The target is an antibiotic biosynthesis monooxygenase from Pseudomonadota: MLYMVFSGTIKDGKTEEFYRDIAAVSQKLTLQHDKAVVYQWHRDEENENRFFLNEQWESVEDLHAHFETLYKAFGPAKPTERLPSKILDYLDEARVNFYQTVG

The starting binder is an antibody Fv: VH: EVQLVQSGAEVKKPGASVKVSCKASGYTFLQLDIHWVRQAPGQGLEWIGGIIIIPGKIKYRQKFQGRVTMTADTSTSTVYMELSSLRSEDTAVYYCARERYTEDFLYPNSGLAVWGQGTLVTVSS VL: DVQVTQSPSSLSASVGDRVTITCRSSQSLRYDDGRNYLSWYLHKPGKAPQLLIYEASKRQSGVPDRFSGSGSGTDFTLTISSLQPEDFATYYCMQSLSDPSTFGQGTKVEIK

A model of the two together, with the target as the first chain:
């Protein structure tokens, strides 16, 4: 079981567009095509340009398939990057963290 | 602390293949960006290729394209590099290395902070 | 491929000397995030390379403060402010912005 969070800061003036064209689209496609256990975007209540995506996957293989879904929907990553350029171009900061359950 | 431990030295004949293992210890295996670098006798460092465990992206230097294969076994936290059709000029010390641990795992490699001990591969008739 | 070229190829110095090594890239190494993807390594025979400087100017944890990096875009410098006996080694720059990642040819720092 993989526990991961994608979080970041949306560029000034791009918040509505990001949630409409990236978050909502990826949410729909992921639930249709991928084996996500948890896949839910969240918006910070005090800082609307901050988000996190809570993800839970049973296997690395399922997560790899999810990246293929993202590439098909949003185009390729640059050679040195892991996420589609279309997604990253909205962001001033982007992070992925993996977690272990605590007790 | 993360450590990289490589398999032992190998002696091969021209035309053979070699498979070098690189076992990572630590909780961050899935965030790893593992690179392979070699140094032939009297030569500088040469980047061979890399594997980004998430999303599973693999890159090779063009001169090795078709001769090198990189794989990962997430259950054992081990990355493998296999080099085929060996030639005498492939005699070198082979290192695995990972980039600095950072939450910026989505961005380009910022530096190779952790290195394996090296694996000498000797190709001789 | 992006080429990185070091200068000098070798030098002789004494303990206590200030040493500078330059690295020139055939293309800018500054990314859209404002960072320069150039790193510096120390390498001694029989040992694995050691990261000294990342992102052109940031010192890796555990690296003595006599090591510093500077530069942006295409021109970069590693400086050793006061050379110590353990600093006699070969130094490499590496660019990691553009695939394939490429090393400079190395600079051997020898005891005078």
């Amino acid at each position: 079981m993989l526990y991961m969070v994608f979080s970041g800061t949306i560029k000034d003036g791009k918040t509505e567009e990001f949630y409409r064209d990236i978050a909502a689209v990826s949410q729909k496609l992921t639930l249709q095509h991928d084996k996500a256990v948890v896949y839910q975007w969240h918006r910070d209540e005090e800082n609307e340009n901050r988000f996190f995506l809570n993800e839970q996957w049973e296997s690395v293989e399922d997560l790899h398939a999810h990246f293929e879904t993202l590439y098909k929907a949003f185009g390729p990553a640059k050679p040195t990057e892991r996420l589609p350029s279309k997604i990253l171009d909205y962001l001033d900061e982007a992070r992925v963290n993996f977690y272990q359950t605590v007790g | 602390e993360v450590q990289l431990v490589q398999s032992g030295a190998e002696v091969k004949k021209p035309g053979a293949s070699v498979k070098v293992s690189c076992k990572a210890s630590g909780y961050t295996f899935l965030q790893l960006d593992i690179h392979w670098v070699r140094q032939a006798p009297g030569q500088g460092l040469e980047w061979i290729g890399g594997i980004i465990i998430i999303p599973g992206k693999i890159k090779y230097r063009q001169k090795f394209q078709g001769r090198v294969t990189m794989t990962a076994d997430t259950s054992t936290s081990t990355v493998y590099m296999e080099l085929s059709s060996l030639r005498s000029e492939d005699t070198a010390v082979y290192y695995c290395a990972r980039e600095r641990y950072t939450e910026d795992f989505l961005y380009p490699n910022s530096g190779l902070a952790v290195w394996g001990q090296g694996t000498l591969v000797t190709v001789s008739s | 491929d992006v080429q990185v070229t070091q200068s000098p190829s070798s030098l002789s110095a004494s303990v206590g000397d200030r040493v500078t090594i330059t690295c020139r890239s055939s293309q800018s190494l500054r990314y859209d995030d404002g960072r320069n993807y150039l790193s510096w390594y120390l390498h001694k025979p029989g040992k694995a390379p050691q990261l000294l400087i990342y992102e052109a100017s940031k010192r890796q944890s555990g690296v003595p403060d006599r090591f510093s990096g500077s530069g942006s875009g295409t021109d970069f410098t590693l400086t050793i402010s006061s050379l110590q006996p353990e600093d006699f080694a070969t130094y490499y720059c590496m660019q990691s912005l553009s695939d394939p990642s490429t090393f400079g040819q190395g600079t051997k720092v020898e005891i005078k």

The site combines a helical face (Val60, Leu63, His64, Phe67), a strand surface (Phe6 and Ala94 through Phe98) and a loop running from Lys78 to Leu83. Target residues carry no prefix, while H: and L: mark the binder's heavy and light chains. Numbering is sequential along each chain and follows no antibody scheme.

At the start, CDR-H1 lies against Phe98, CDR-H2 covers the helical face, and CDR-H3 spans the strands and the loop. Arg82 forms salt bridges with H:Asp33 and H:Glu99, and CDR-L1 meets Lys78 and Glu81. All structures here are predicted, and the effect of each substitution is inferred from computation, with nothing measured. Each mutant is built on and compared with the baseline, meaning the best design so far.

H:p.Gln31Val ranks worse than the starting design. In CDR-H1, the glutamine hydrogen-bonds to the backbone of Val96 and rests against Phe98. Valine keeps the Phe98 contact, but its side chain cannot form a hydrogen bond. The pose also shifts, separating H:Leu30 from Phe98 and breaking the bond between the H:Ile53 backbone and His64, so the cost may extend beyond the substituted residue.

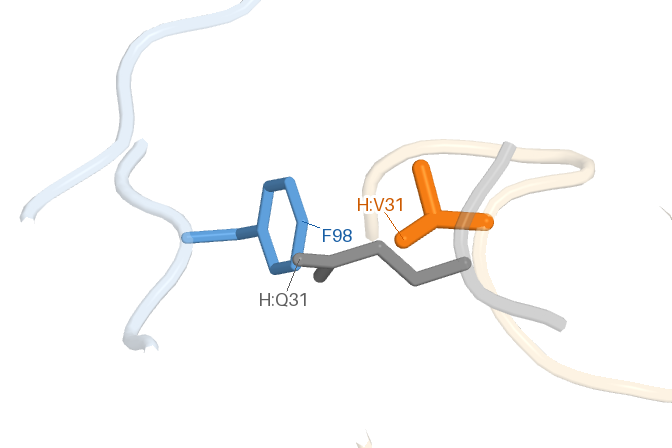
H:p.Gln31Val beside Phe98, with the old binder laid onto the new pose, the old side chain in gray, the new one in orange and target residues in blue. In every panel, a dashed line is a polar contact in that particular model; the discussion ignores those that don't recur across predictions.

With H:p.Leu30Ile and H:p.Ile53Glu together, the modelled interface deteriorates. H:Ile30 still meets Phe98, and H:Glu53 preserves the backbone hydrogen bond to His64. Nearby, H:Ile52 and H:Pro55 lose their packing against Arg82, but the contacts of the substituted residues offer no explanation.

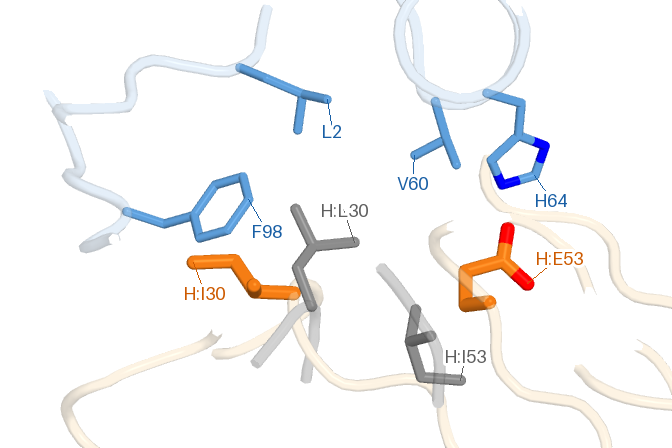
H:p.Leu30Ile and H:p.Ile53Glu with Leu2, Val60, His64 and Phe98.

The mutant combining H:p.Ile54Leu and L:p.Leu97Tyr underperforms in silico. Like isoleucine, H:Leu54 occupies the hydrophobic patch of Leu63, Phe67 and Phe98, and it adds a backbone hydrogen bond to Arg82. The CDR-L3 residue only grazes the target loop before and after. A difference in side-chain shape could matter, but neither substitution can be blamed alone.

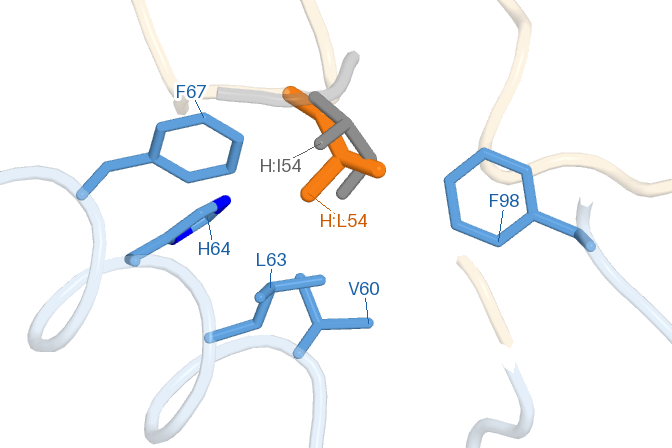
H:p.Ile54Leu among Val60, Leu63, His64, Phe67 and Phe98.

Predicted affinity decreases with H:p.Tyr27Phe plus H:p.Gly56Ala. Neither aromatic residue makes a lasting contact with the target, while H:Ala56 presses against His64, which glycine only brushed. The pose shifts, bringing H:Phe29 onto Leu2 and Val60. Glycine permits backbone angles that alanine disfavors, so the added methyl group may disturb CDR-H2, although this pair does not isolate it.

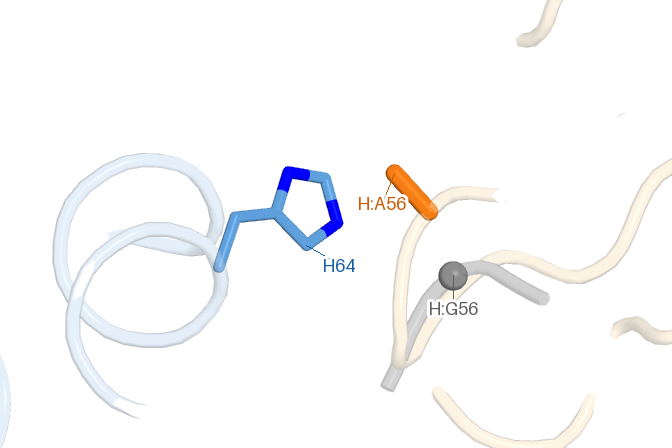
H:p.Gly56Ala next to His64.

H:p.Glu103Pro with H:p.Leu106Ile ranks about the same, and the baseline stays. In CDR-H3, proline gives up the salt bridge to Arg95 and the packing against Asn97, but gains a main-chain hydrogen bond with Val96. H:Ile106 keeps Leu83 and Ala94 while exchanging Phe6 and Val96 for Leu88. The gains and losses plausibly cancel.

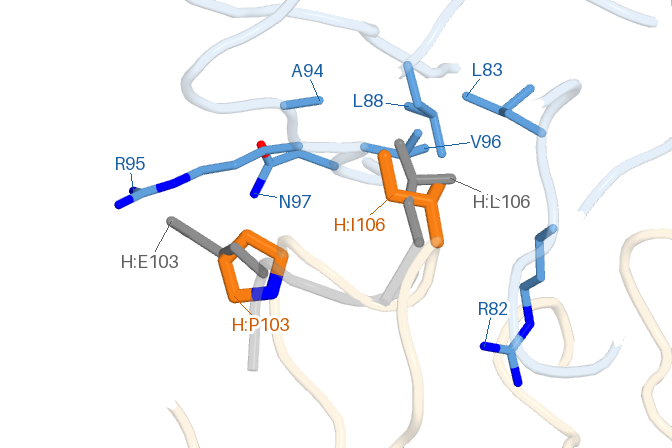
H:p.Glu103Pro and H:p.Leu106Ile with Leu83, Leu88 and Ala94 through Asn97.

Pairing H:p.Phe105Tyr with L:p.Tyr31Asn is expected to reduce affinity. H:Tyr105 retains the contacts of phenylalanine with Arg82 and Val96 and also reaches Phe98. In CDR-L1, the shorter asparagine loses the packing against Lys78 and Glu81 and the hydrogen bond to Glu81. That looser hold on the loop is a possible cause, though the new hydroxyl in CDR-H3 may also contribute.

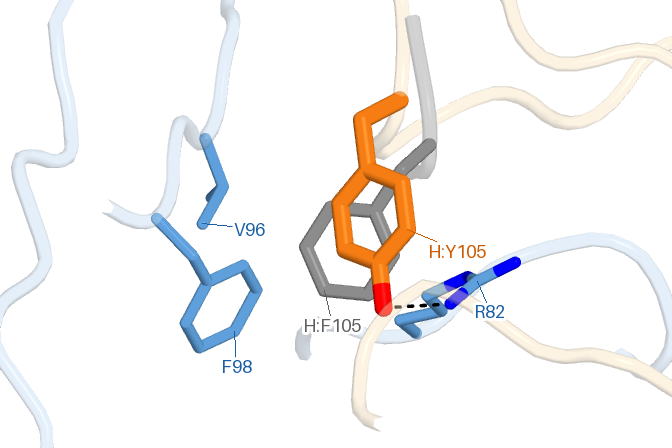
H:p.Phe105Tyr in the double mutant, with Arg82, Val96 and Phe98.

H:p.Pro55Gly together with H:p.Gly56Arg ranks worse. Removing the proline ring removes its packing against Phe67 and Arg82. Both new residues hydrogen-bond to His64 through their backbones, and the arginine also leans on it. These additions apparently fail to repay the lost nonpolar contact or a change in the flexibility of CDR-H2.

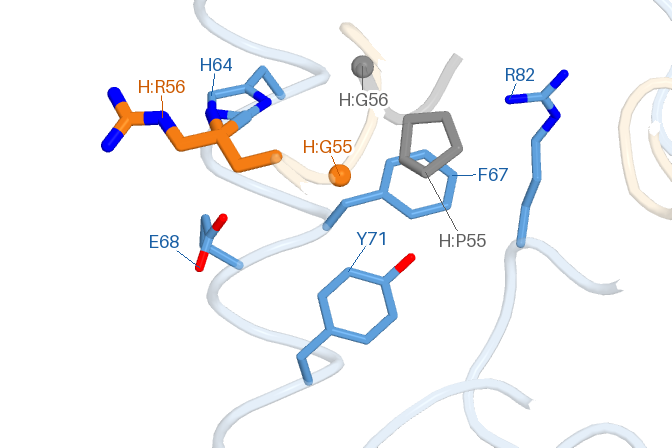
H:p.Pro55Gly and H:p.Gly56Arg with His64, Phe67, Glu68, Tyr71 and Arg82.

H:p.Gln31Lys leaves predicted affinity essentially unchanged and is not kept. Lysine loses the hydrogen bond to Val96 and scarcely reaches Phe98, so loss of that bond alone is unlikely to explain the valine result. The contacts of H:Ile52 and H:Glu99 with Arg82 also disappear at no evident cost, a reason for caution before blaming their loss in other mutants.

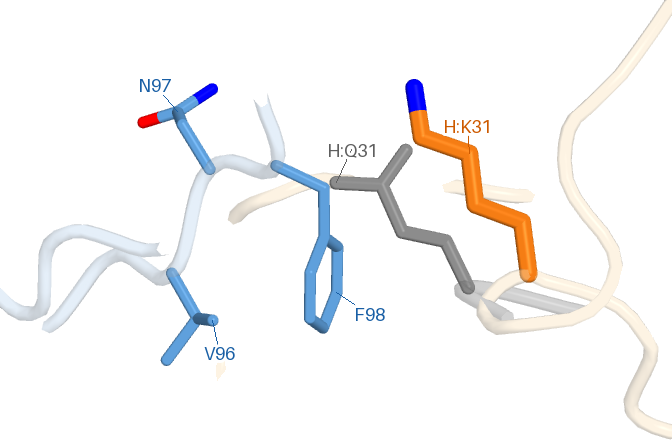
H:p.Gln31Lys beside Val96, Asn97 and Phe98.

On its own, H:p.Phe105Tyr underperforms in silico. The ring still lies against Arg82 and Val96, but the backbone hydrogen bond to Arg82 is gone, as is the bond from L:Tyr31 to Glu81. Both bonds need not be the cause, since the earlier tyrosine mutant keeps the one to Arg82. A reading that fits both mutants is that a polar hydroxyl is poorly accommodated here.

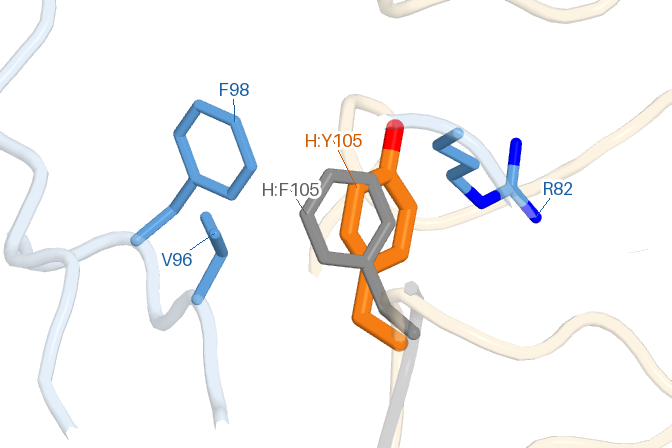
H:p.Phe105Tyr alone, with Arg82, Val96 and Phe98.

The modelled interface deteriorates with H:p.Ile54Met. Methionine keeps Leu63 and Phe67, trades Phe98 for His64, and forms a backbone hydrogen bond to Arg82. Taken with the leucine mutant, this suggests that hydrophobicity is not enough, and that the compact, beta-branched shape of isoleucine suits the space between helix and strand.

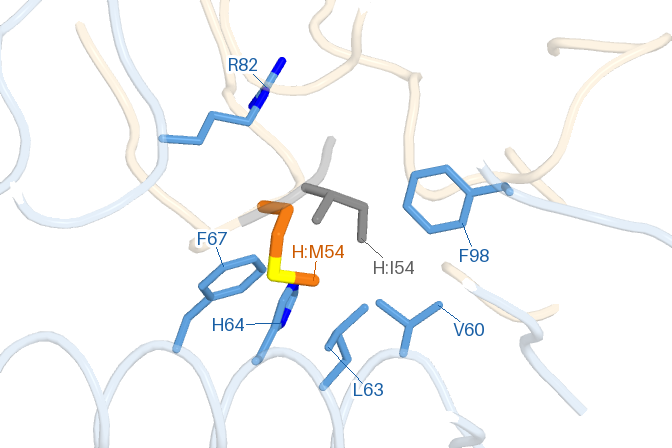
H:p.Ile54Met among Leu63, His64, Phe67, Arg82 and Phe98.

The mutant combining H:p.Pro55Leu and H:p.Pro108Phe ranks better and becomes the baseline. H:Leu55 covers Phe67 and Arg82 as proline did. Where H:Pro108 met only Thr80, phenylalanine also lies along Glu81 and Arg82 and forms a main-chain hydrogen bond with Thr80. The backbones of H:Ile54 and H:Gly56 gain bonds to His64, although H:Ile54 leaves Leu63. Replacing proline frees a backbone NH and relaxes the chain, which may help both loops settle, but the credit cannot be divided.

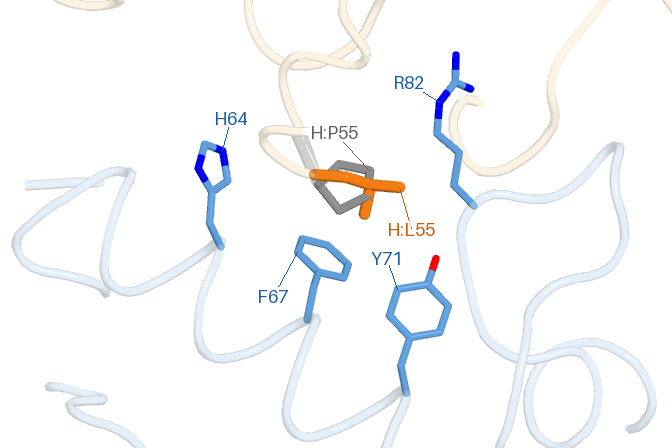
H:p.Pro55Leu with His64, Phe67, Tyr71 and Arg82.

Predicted affinity decreases sharply with H:p.Gln31Phe plus H:p.Phe105Ser. H:Phe31 lies against Val96 and Phe98 and bonds to Arg82 through its backbone, but lacks the hydrogen bond that glutamine made to Val96. H:Ser105 keeps the backbone bond to Arg82 and loses the packing against Val96. The new ring in CDR-H1 seemingly cannot replace the one removed from CDR-H3, and it may carry a cost of its own.

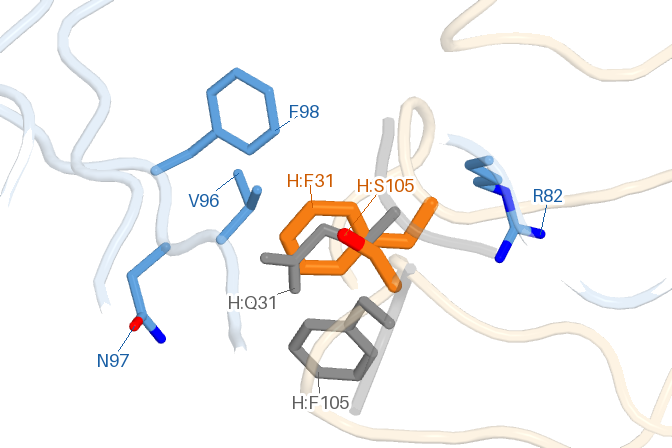
H:p.Gln31Phe and H:p.Phe105Ser with Arg82, Val96, Asn97 and Phe98.

H:p.Leu55Ile is expected to enhance affinity and is carried forward. Isoleucine stays on Phe67 and releases Arg82. In CDR-H3, H:Phe105 now nestles against Arg82 and Leu83, exchanging its backbone bond to Arg82 for a main-chain bond with Ala94, while H:Leu106 loses Phe6 and its own backbone bond to Arg82. The benefit may therefore be indirect, with altered branching in one loop letting its neighbor fit better.

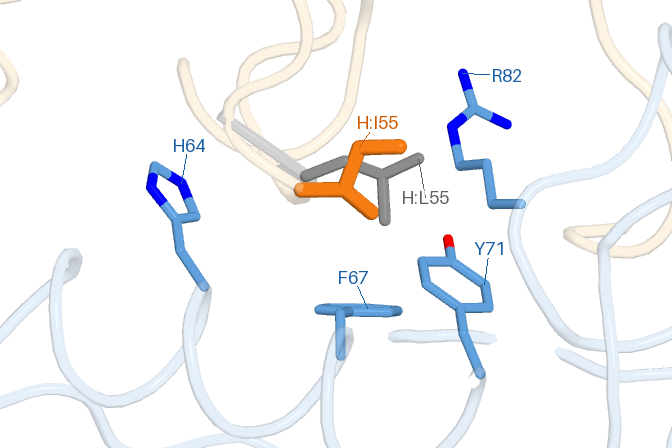
H:p.Leu55Ile with His64, Phe67, Tyr71 and Arg82.

H:p.Leu32Glu with H:p.Phe105Gly ranks far worse. Glycine gives up the packing against Arg82, Leu83, Arg95 and Val96, and its backbone bonds to Arg82 instead of Ala94. H:Leu106 also loses Leu88 and Glu93. As with serine, the missing ring is the likely cause. Neither H:Leu32 nor H:Glu32 consistently touches the target, but the new charge could still unsettle CDR-H1.

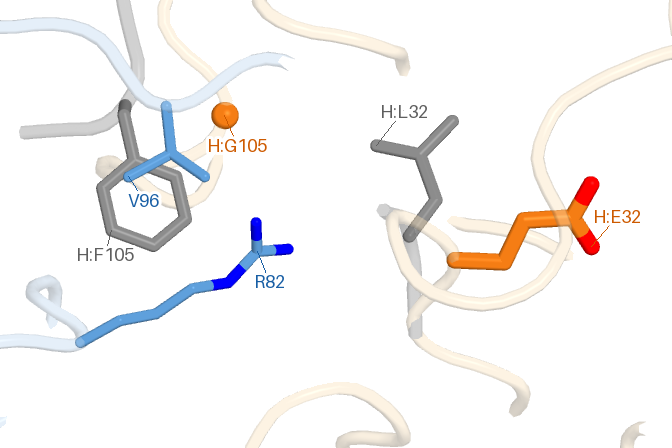
H:p.Leu32Glu and H:p.Phe105Gly with Arg82 and Val96, the old binder laid onto the new pose.

With H:p.Glu103Asp and H:p.Tyr107His, the modelled interface improves, and both join the baseline. Aspartate preserves the packing and salt bridge with Arg95, adding a main-chain hydrogen bond with Val96 and a hydrogen bond to Asn97. Its shorter side chain may draw CDR-H3 against the strand without sacrificing the charge that proline lacked. H:His107, like the tyrosine, only skims the target. Elsewhere H:Phe105 gains Phe6, while H:Phe108 loses Arg82 and its bond to Thr80. The contacts point toward aspartate, but it is not tested alone.

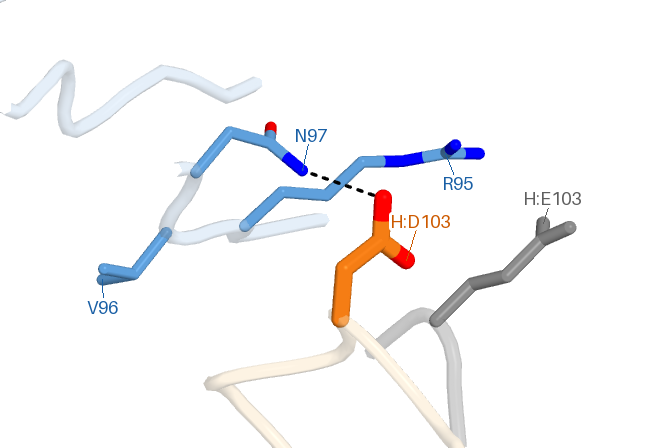
H:p.Glu103Asp beside Arg95, Val96 and Asn97.

H:p.Ile55Pro, which restores the starting residue, underperforms by a wide margin in silico. Proline touches Tyr71 and Arg82 as well as Phe67, yet the pose shifts. In CDR-H1, H:Thr28 leaves Phe98, H:Leu30 leaves Val60, and H:Gln31 loses its bond to Val96. The constrained proline backbone probably repositions the binder, showing how a residue can gain neighbors while the whole interface suffers.

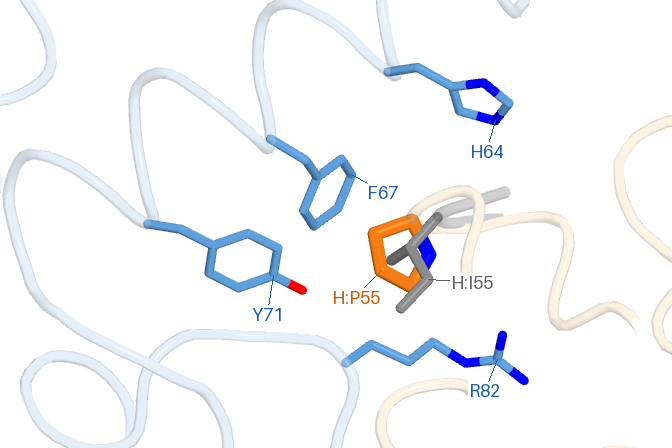
H:p.Ile55Pro with His64, Phe67, Tyr71 and Arg82.

H:p.Ile54Lys is expected to reduce affinity greatly. Lysine retains Phe98 but loses Phe67 and the backbone bond to His64. The binder moves, pulling H:Thr28 and H:Leu30 off Phe98. Burying a charge is costly, and this hydrophobic patch near the positive Arg82 is probably an especially poor place for lysine.

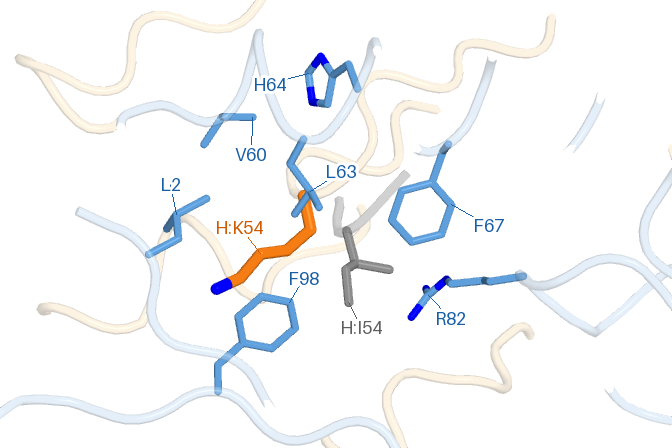
H:p.Ile54Lys among Leu63, His64, Phe67, Arg82 and Phe98.

The best design overall has these sequences: VH: EVQLVQSGAEVKKPGASVKVSCKASGYTFLQLDIHWVRQAPGQGLEWIGGIIIIIGKIKYRQKFQGRVTMTADTSTSTVYMELSSLRSEDTAVYYCARERYTDDFLHFNSGLAVWGQGTLVTVSS VL: DVQVTQSPSSLSASVGDRVTITCRSSQSLRYDDGRNYLSWYLHKPGKAPQLLIYEASKRQSGVPDRFSGSGSGTDFTLTISSLQPEDFATYYCMQSLSDPSTFGQGTKVEIK

It carries H:p.Pro55Ile, H:p.Glu103Asp, H:p.Tyr107His and H:p.Pro108Phe. It ranks far better than the start, and its interface is predicted with confidence.

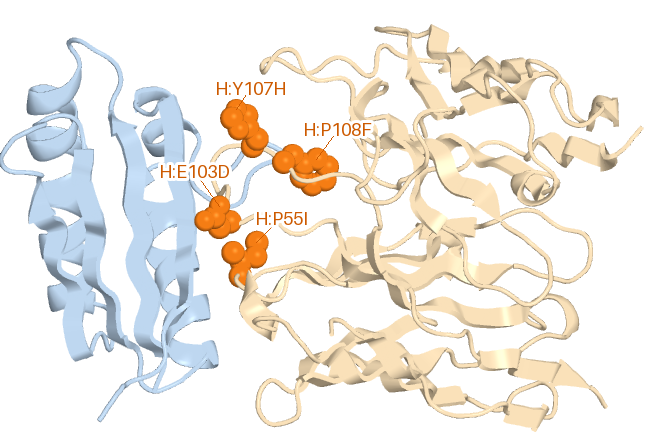
The whole final complex, with the target in pale blue, the binder in pale orange and the side chains that differ from the start as orange spheres.

On the helical face of this target, the predictions favor beta-branched hydrophobic residues. H:Ile54 bridges Phe67 and Phe98, H:Ile55 covers Phe67, and the surrounding backbone, including H:Gly56, hydrogen-bonds to His64. Beside them, H:Thr28, H:Leu30 and H:Gln31 gather around Phe98. Lysine is tolerated in place of that glutamine, whereas valine ranks worse.

Along the strands, they favor an unmodified phenyl ring at H:Phe105, which lies among Phe6, Phe67, Arg82, Leu83 and Ala94 through Val96. It is flanked by a short acid, H:Asp103, facing Arg95 and Asn97, and an aliphatic residue, H:Leu106, against Leu88 and Leu91 through Ala94. At the target loop, the favored design places the aromatic H:Phe108 and L:Tyr31 on Thr80 and pairs L:Asp32 with Lys78, though their separate contributions are unresolved.

The predictions argue against replacing H:Ile54 with a flexible or positively charged residue, returning H:Ile55 to proline, or adding a hydroxyl to H:Phe105. Paired substitutions also suggest avoiding a small residue in place of H:Phe105 or a larger one in place of H:Gly56.